# Side-chain replacements in a minibinder against MraZ

The target is MraZ, a transcriptional regulator from Heliobacterium modesticaldum. Its binding site spans helices, strands and loops, with leucines and aromatic side chains lying among charged ones.

Target sequence: MFMGEYQHAIDPKGRLFMPARLRESLGEAFVATKGLDGCLFVYPKEEWKRLEEKLKALPFTRADARAFQRFFFSGAGECEVDKQGRILVPAHLREHAALEKDVVIIGAGARVEIWSRERWSKYNEKAAPSYEEVAEKLIDFDL

The starting design is a helical minibinder of 73 residues: SNPDDAGMTANEFAAQAFSFLKIIRELATPPADIEKARELRRQVEAAKDGDPAKARKIRDQVWSLLIEVAHNQ

Predicted complex (target, then binder):
């Protein structure tokens, strides 16, 4: 079970601190993949294996199985935690999630999610009942 | 970017996305995720003959939905 919201920075080389609370359940090696809404989904390596087995049990055509297999293995990044508690996020995943500097890491129950701070703020604005879409009309102050 | 995507056309990205949408249909998908899948299918149809970069982004969204739906089983 993953919980909490953690604000950190990614460095120019793509290194990002993984909070100790989340590392306890993720283990020393885990998998990052492209997530919905322009984030990254992060799973324990054992959960990634379980996910693969569940999907392999489906009645795929050969073409569908090939497409899945290529993307499942080549599109994901295995991440390991270094001695300083950081991971290296592969460049293609940083591109997907627009990870340049300010990052928000969240526990989302059975997975971890990695967001750019800008995208996380925009996502929460759409989910917030009191937020209006056209910020310039509000002029609350400095959006 | 991902080397496996090098040189792919919008139509090729769309074909991958359609394959992933078929997998989503085979899963026990909640109604909200079914609606997301229908919207993504419309986007794939609209992008399949156009800009490869746009089609690639939509393919990635379909993949992410597939992973979420399968994980929530």
């Amino acid at each position: 079970m993953f919980m909490g919201e953690y604000q950190h920075a990614i460095d120019p080389k793509g290194r990002l601190f993984m909070p100790a609370r989340l590392r306890e359940s993720l283990g020393e090696a885990f998998v990052a993949t492209k997530g919905l809404d322009g984030c990254l989904f992060v799973y324990p390596k054992e959960e990634w294996k379980r996910l693969e087995e569940k999907l392999k049990a489906l009645p795929f055509t050969r073409a569908d199985a090939r497409a899945f297999q290529r993307f499942f293995f080549s599109g994901a990044g295995e991440c390991e935690v270094d001695k300083q508690g950081r991971i290296l996020v592969p460049a293609h995943l940083r591109e997907h999630a627009a990870l340049e500097k300010d990052v928000v890491i969240i526990g989302a129950g059975a997975r971890v999610e990695i967001w750019s701070r800008e995208r996380w703020s925009k996502y929460n604005e759409k989910a917030a009942p009191s937020y209006e879409e056209v910020a310039e009309k509000l002029i609350d102050f400095d959006l | 970017s991902n080397p496996d995507d090098a040189g792919m056309t919008a139509n090729e990205f769309a074909a991958q996305a359609f394959s992933f949408l078929k997998i989503i249909r085979e899963l026990a998908t909640p109604p909200a995720d079914i609606e997301k899948a229908r919207e993504l299918r419309r986007q794939v149809e609209a992008a399949k003959d156009g800009d490869p970069a746009k089609a690639r982004k939509i393919r990635d969204q379909v993949w992410s939905l597939l992973i979420e739906v399968a994980h929530n089983q």

All structures and effects on binding described here are computed, and none is measured. Each mutant is compared with the reference, meaning the best design up to that point.

1. Q: What does Arg59→Trp do in the binder's third helix? A: It is predicted to leave binding about the same, so the reference stays. Arginine rests against target Phe71 but sits near the like charge of target Lys34. Tryptophan keeps the Phe71 contact without that charge. Elsewhere, the first helix trades some contacts and binder Lys22 loses its salt bridge to target Asp64, which may offset any benefit.

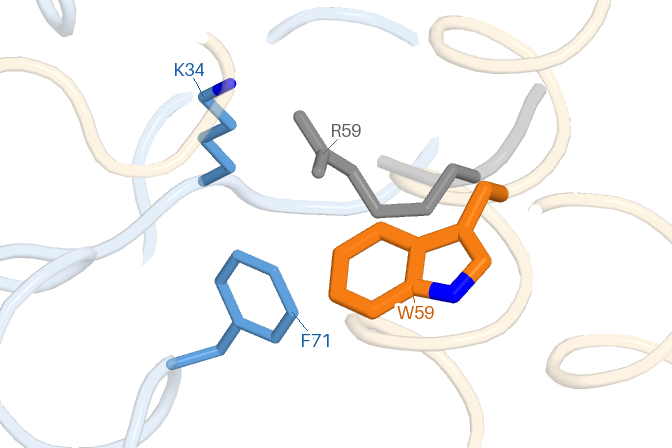
Arg59→Trp beside target Lys34 and Phe71, with the old side chain in gray, the new one in orange and target residues in blue. Only one of the repeated predictions is pictured each time, with dashes for its possible hydrogen bonds; the text counts only contacts that most of the models share.

2. Q: How does Leu65→Phe, on the same helix, compare? A: The mutant ranks about level with the reference and is not kept. Both side chains lie against target Leu36, so the larger ring appears to do the same hydrophobic job as leucine.

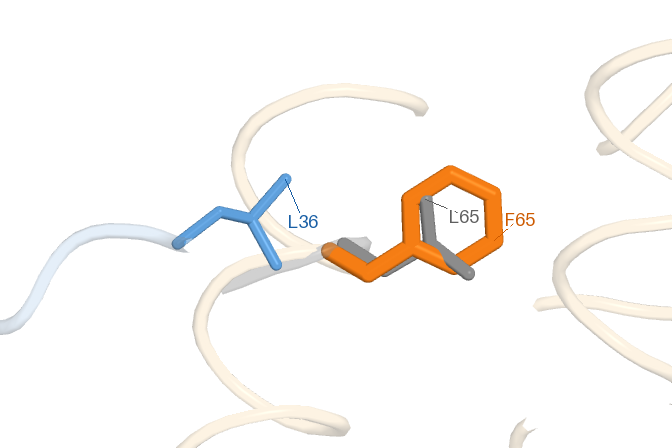
Leu65→Phe next to target Leu36.

3. Q: What follows from His71→Glu, near the end of the third helix? A: It is predicted to strengthen binding, and the mutant becomes the reference. Histidine touches target Tyr43 and Ala110 and hydrogen-bonds to target Glu47. Glutamate keeps the first two neighbors, hydrogen-bonds to Tyr43 and forms a salt bridge with target Arg111. A carboxylate probably suits this spot because it can pair with both a hydroxyl and a positive charge.

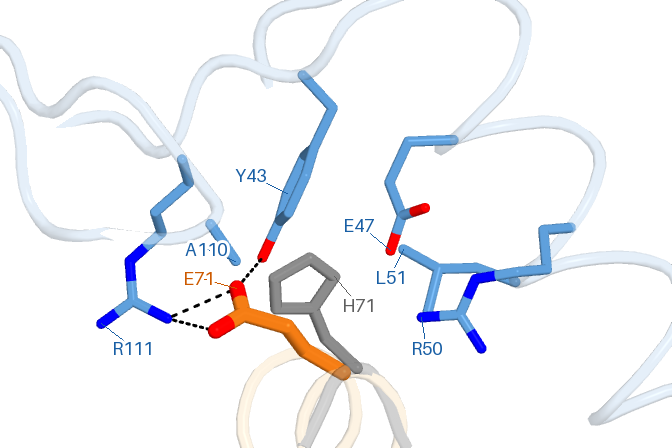
His71→Glu among target Tyr43, Glu47, Ala110 and Arg111.

4. Q: What happens when Trp63→Met and Ile67→Asp are combined in the third helix? A: The mutant ranks far lower and is dropped. In the reference, binder Trp63 meets target Phe68, Phe71 and Phe72 and hydrogen-bonds to target Thr33, while binder Ile67 lies against target Tyr43, Trp48 and Phe72. The mutant cannot be placed reliably on the target. Removing a large ring and putting a charge among aromatic residues could both be costly, but their effects cannot be separated here.

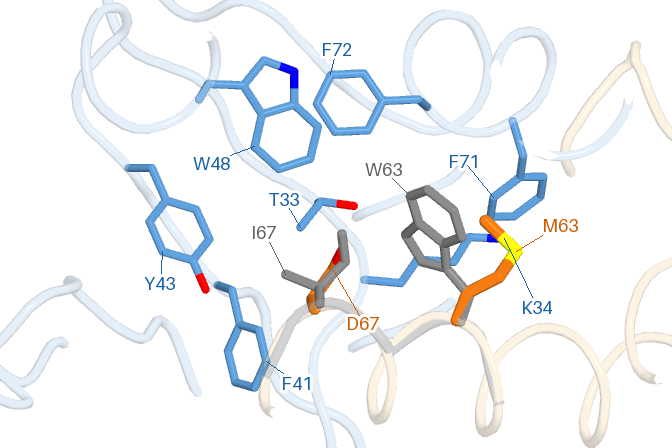
Trp63→Met and Ile67→Asp laid onto the earlier design's pose, near target Tyr43, Trp48, Phe71 and Phe72.

5. Q: What about Ser64→Val in the third helix, with Gln73→Val at the binder's C-terminus? A: Together they are predicted to weaken binding greatly, and neither is kept. Serine hydrogen-bonds to the backbone of target Lys34 and Gly35. Valine has no hydroxyl and simply rests against these residues and target Leu36 and Phe41. Binder position 73 exchanges packing against target Lys54 for a backbone hydrogen bond, and the first helix loses contacts. Which replacement does the damage is unclear.

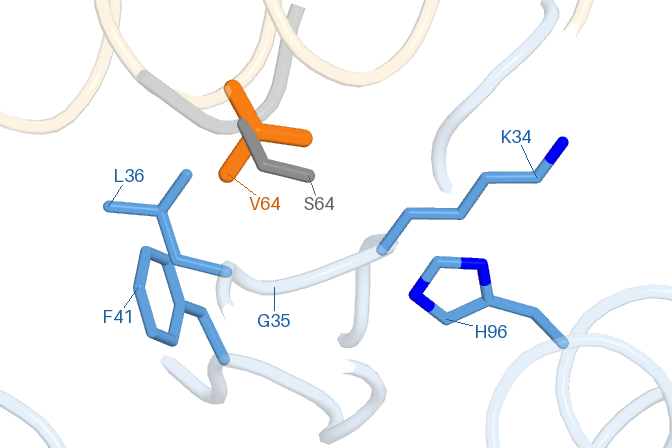
Ser64→Val with target Lys34, Gly35, Leu36 and Phe41.

6. Q: How does Ser64→Leu fare alone? A: This mutant ranks higher and becomes the reference. Leucine gives up serine's hydrogen bonds and reaches target Phe41. The binder also settles into a different pose, in which its Asp4 forms a salt bridge with target Arg70. The serine bonds are evidently dispensable, so their loss alone is unlikely to explain the previous mutant. The gain may come from leucine's longer hydrophobic reach, the new pose or both.

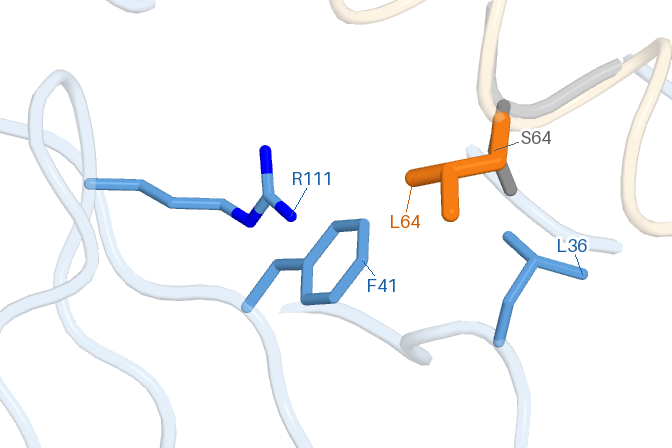
Ser64→Leu near target Leu36, Phe41 and Arg111, with the old binder laid onto the new pose.

7. Q: What is the effect of Ala70→Phe, late in the third helix? A: It is predicted to be very harmful, so alanine stays. The methyl group sits against target Leu55, whereas the ring also touches target Lys54 and Leu58. Meanwhile, binder Ile23 and Leu27 both lose contact with Leu58. The ring may crowd the first helix away from the target, a reminder that a residue can gain contacts at its neighbors' expense.

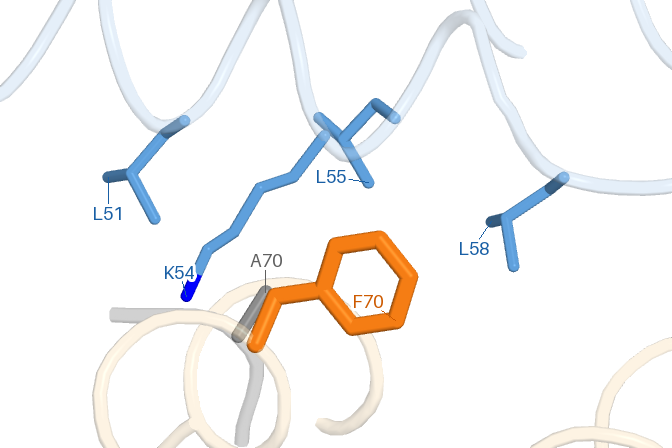
Ala70→Phe beside target Leu51, Lys54, Leu55 and Leu58, with the old binder overlaid on the new pose.

8. Q: Where does Asp60→Leu, in the third helix, rank? A: It ranks lower and is set aside. Aspartate lies against target Leu36, while leucine meets target Phe71 in a shifted pose. Binder Leu64 moves from target Phe41 to target Lys34, and binder Asp4 leaves target Ala67. The new hydrophobic contact may not repay this rearrangement.

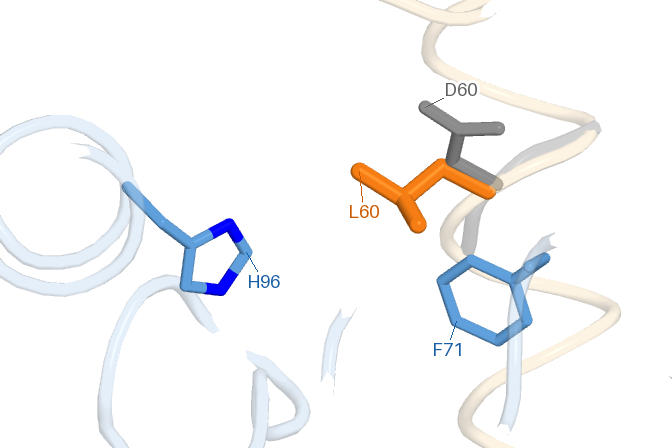
Asp60→Leu with target Phe71 and His96, the old binder superimposed on the new pose.

9. Q: Does Asp4→Glu, in the binder's N-terminal loop, change anything? A: It is predicted to be harmless but no real help, and aspartate stays. Both acids touch target Ala67 and form a salt bridge with target Arg70. The longer glutamate also lies along target Arg66 and Arg70, which seems to add little once the charges are paired.

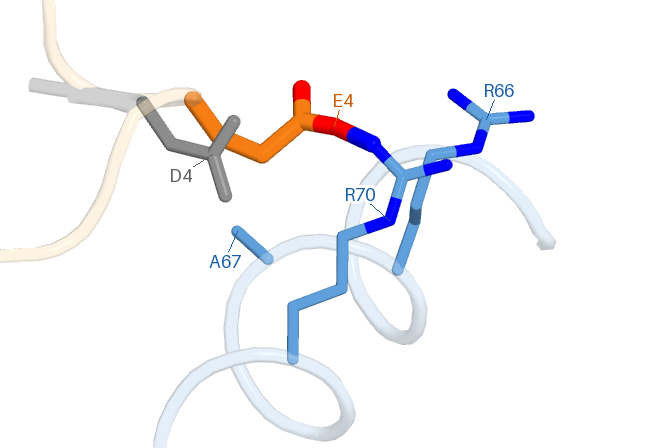
Asp4→Glu alongside target Arg66, Ala67 and Arg70.

10. Q: And Asn2→Tyr, in the same loop? A: This replacement is predicted to weaken binding and is not kept. Asparagine only grazes target Phe71, and tyrosine only grazes target Arg70, so the local contacts do not explain the result. Farther away, binder Leu64 again loses target Phe41, which suggests an indirect effect.

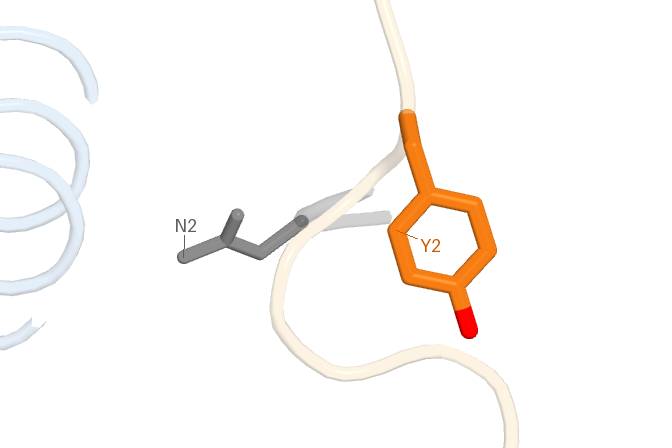
Asn2→Tyr with the old binder laid onto the new pose and no target residue close enough to be drawn.

11. Q: What comes of pairing Asp5→Glu in that loop with Ile67→Leu in the third helix? A: The pair ranks lower, leaving the reference unchanged. Neither acid at binder position 5 makes a lasting contact with the target. At position 67, isoleucine touches target Phe68 and Phe72, while leucine touches target Trp48 and Phe72, and the pose shifts. The altered branching may fit this aromatic patch less well, though an effect of Asp5→Glu cannot be excluded.

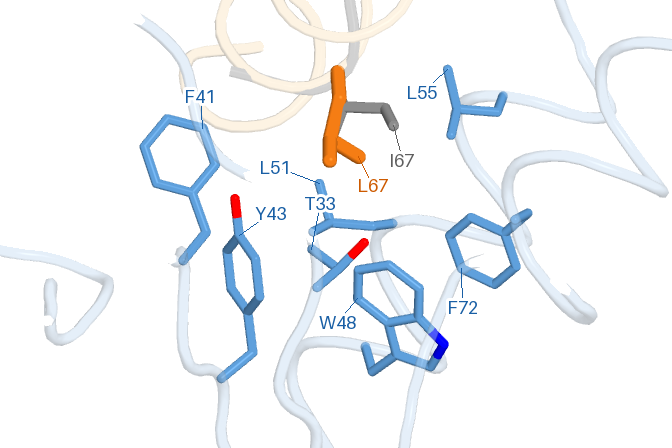
Ile67→Leu among target Tyr43, Trp48, Leu51, Leu55 and Phe72, with the old binder overlaid on the new pose.

12. Q: How do Phe20→Ala in the first helix and Glu68→Val in the third fare together? A: They are predicted to be helpful, and both enter the reference. Alanine gives up the ring's contacts with target Phe60, Asp64 and Phe68. Valine trades a salbridge-forming acid at target Arg111 for a nonpolar contact with target Phe41, which binder Leu64 releases. Binder Lys36 also gains a salt bridge to target Asp37. Covering Phe41 and shedding bulk might each improve the fit, but neither replacement is tested alone.

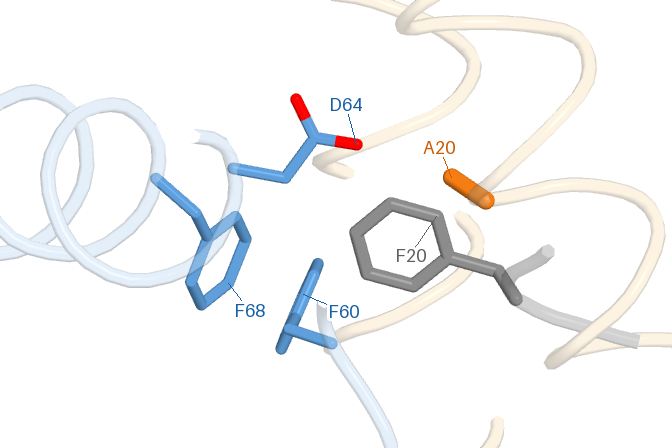
Phe20→Ala near target Phe60, Asp64 and Phe68.

13. Q: What do Glu26→His in the first helix and Lys36→Gln in the second do? A: Predicted binding is essentially unchanged, and the reference stands. Binder Glu26 only brushes target Pro59, and histidine finds no steady partner. At binder position 36, glutamine stays against target Leu36 and replaces the salt bridge to target Asp37 with a hydrogen bond. A neutral polar partner for that aspartate may be enough.

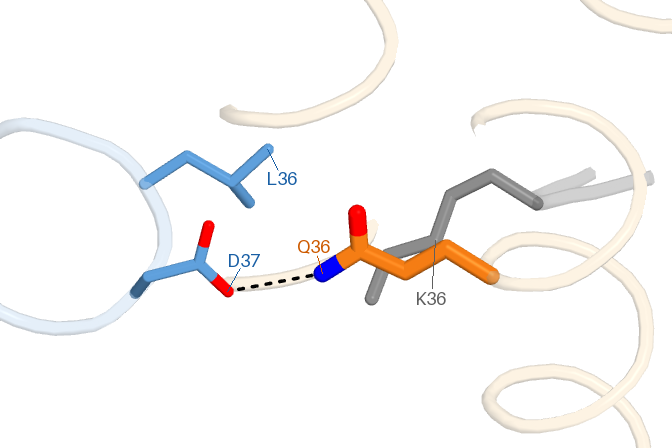
Lys36→Gln beside target Leu36 and Asp37.

14. Q: How does the third helix respond to Glu71→Val? A: The replacement is predicted to be harmful, so glutamate remains. Valine touches target Leu51 and preserves the backbone hydrogen bond to target Lys54, but it cannot hydrogen-bond to target Tyr43 or pair with target Arg111. Glutamate has now outranked both histidine and valine, which supports the idea that these polar interactions matter.

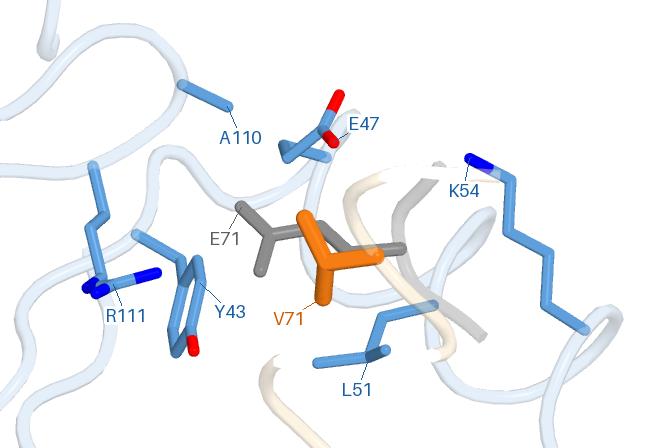
Glu71→Val with target Tyr43, Leu51, Lys54 and Arg111.

15. Q: What is the result of Ile23→Tyr in the first helix? A: The mutant ranks lower and is not carried forward. Both residues lie against the target loop of Leu58, Pro59 and Phe60, and tyrosine adds a hydrogen bond to the Pro59 backbone. However, binder Ser19 loses its hydrogen bond to target Asp64, and binder Leu27 leaves target Leu58. Although other contacts form, the bulkier ring may disturb how this helix sits.

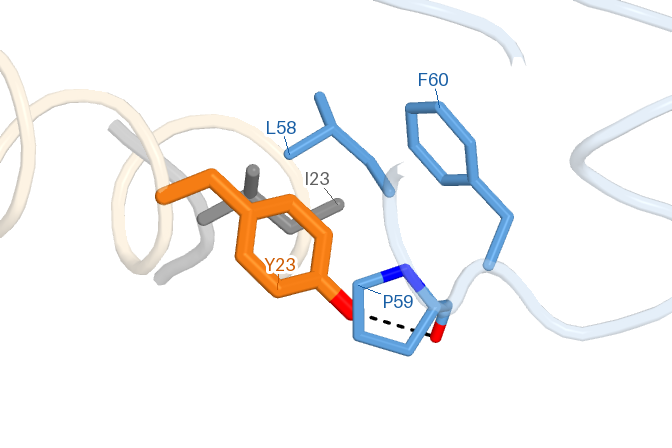
Ile23→Tyr against target Leu58, Pro59 and Phe60.

16. Q: What happens with Asp60→Leu and Ile67→Met together in the third helix? A: The mutant ranks about the same, and neither replacement is adopted. Leucine keeps the contact that aspartate now makes with target Phe71 and adds target Lys34. Methionine retains target Phe72 while exchanging target Leu51, Leu55 and Phe68 for Trp48 and Phe71. Asp60→Leu ranks lower on an earlier reference, so either methionine compensates or the changed background tolerates leucine.

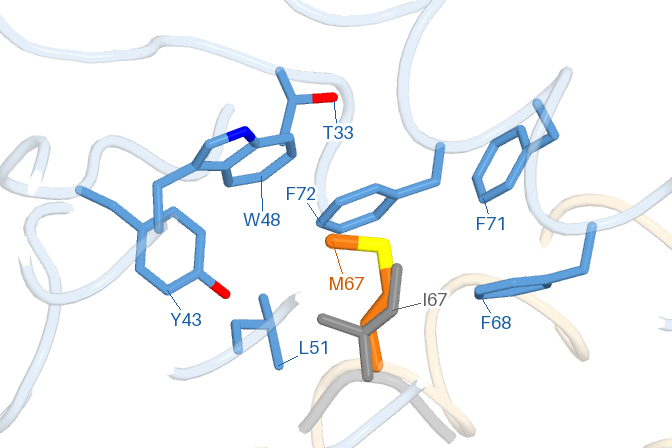
Ile67→Met among target Trp48, Leu51, Phe68, Phe71 and Phe72.

The best design overall carries Phe20→Ala, Ser64→Leu, Glu68→Val and His71→Glu. It ranks far higher than the start, and its interface is predicted with confidence.

Final sequence: SNPDDAGMTANEFAAQAFSALKIIRELATPPADIEKARELRRQVEAAKDGDPAKARKIRDQVWLLLIVVAENQ

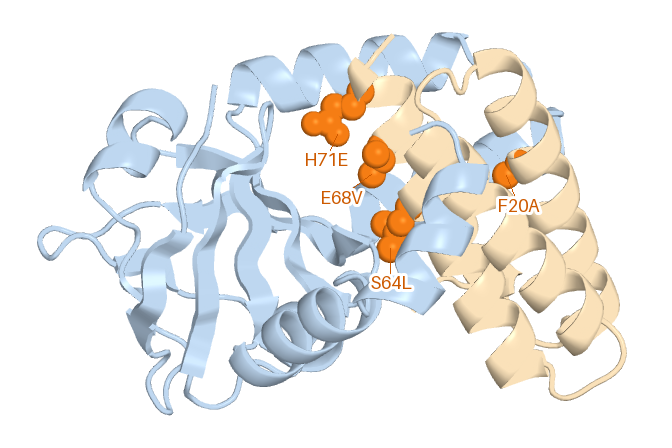
The whole final complex, with the target in pale blue, the binder in pale orange and side chains that differ from the start as orange spheres.

The predictions favor a binder whose third helix lays hydrophobic side chains across the aromatic surface of MraZ. Binder Trp63 and Ile67 together cover target Phe68, Phe71 and Phe72. Binder Leu64 lies against target Lys34, Gly35, Leu36 and Phe71, while binder Val68, favored in combination with Ala20, covers target Phe41. At binder position 71, the preferred side chain is a glutamate that engages target Tyr43 and Arg111.

Around this core, the predictions favor a small residue at binder position 70 and isoleucine over tyrosine at 23, where it meets target Leu58, Pro59 and Phe60. The edges appear more tolerant, accepting either acid at binder position 4, lysine or glutamine at 36, and leucine or phenylalanine at 65. The changes to avoid are large rings at binder positions 2, 23 and 70, loss of the acid at 71, valines at both 64 and 73, and removal of Trp63 together with a charge at 67.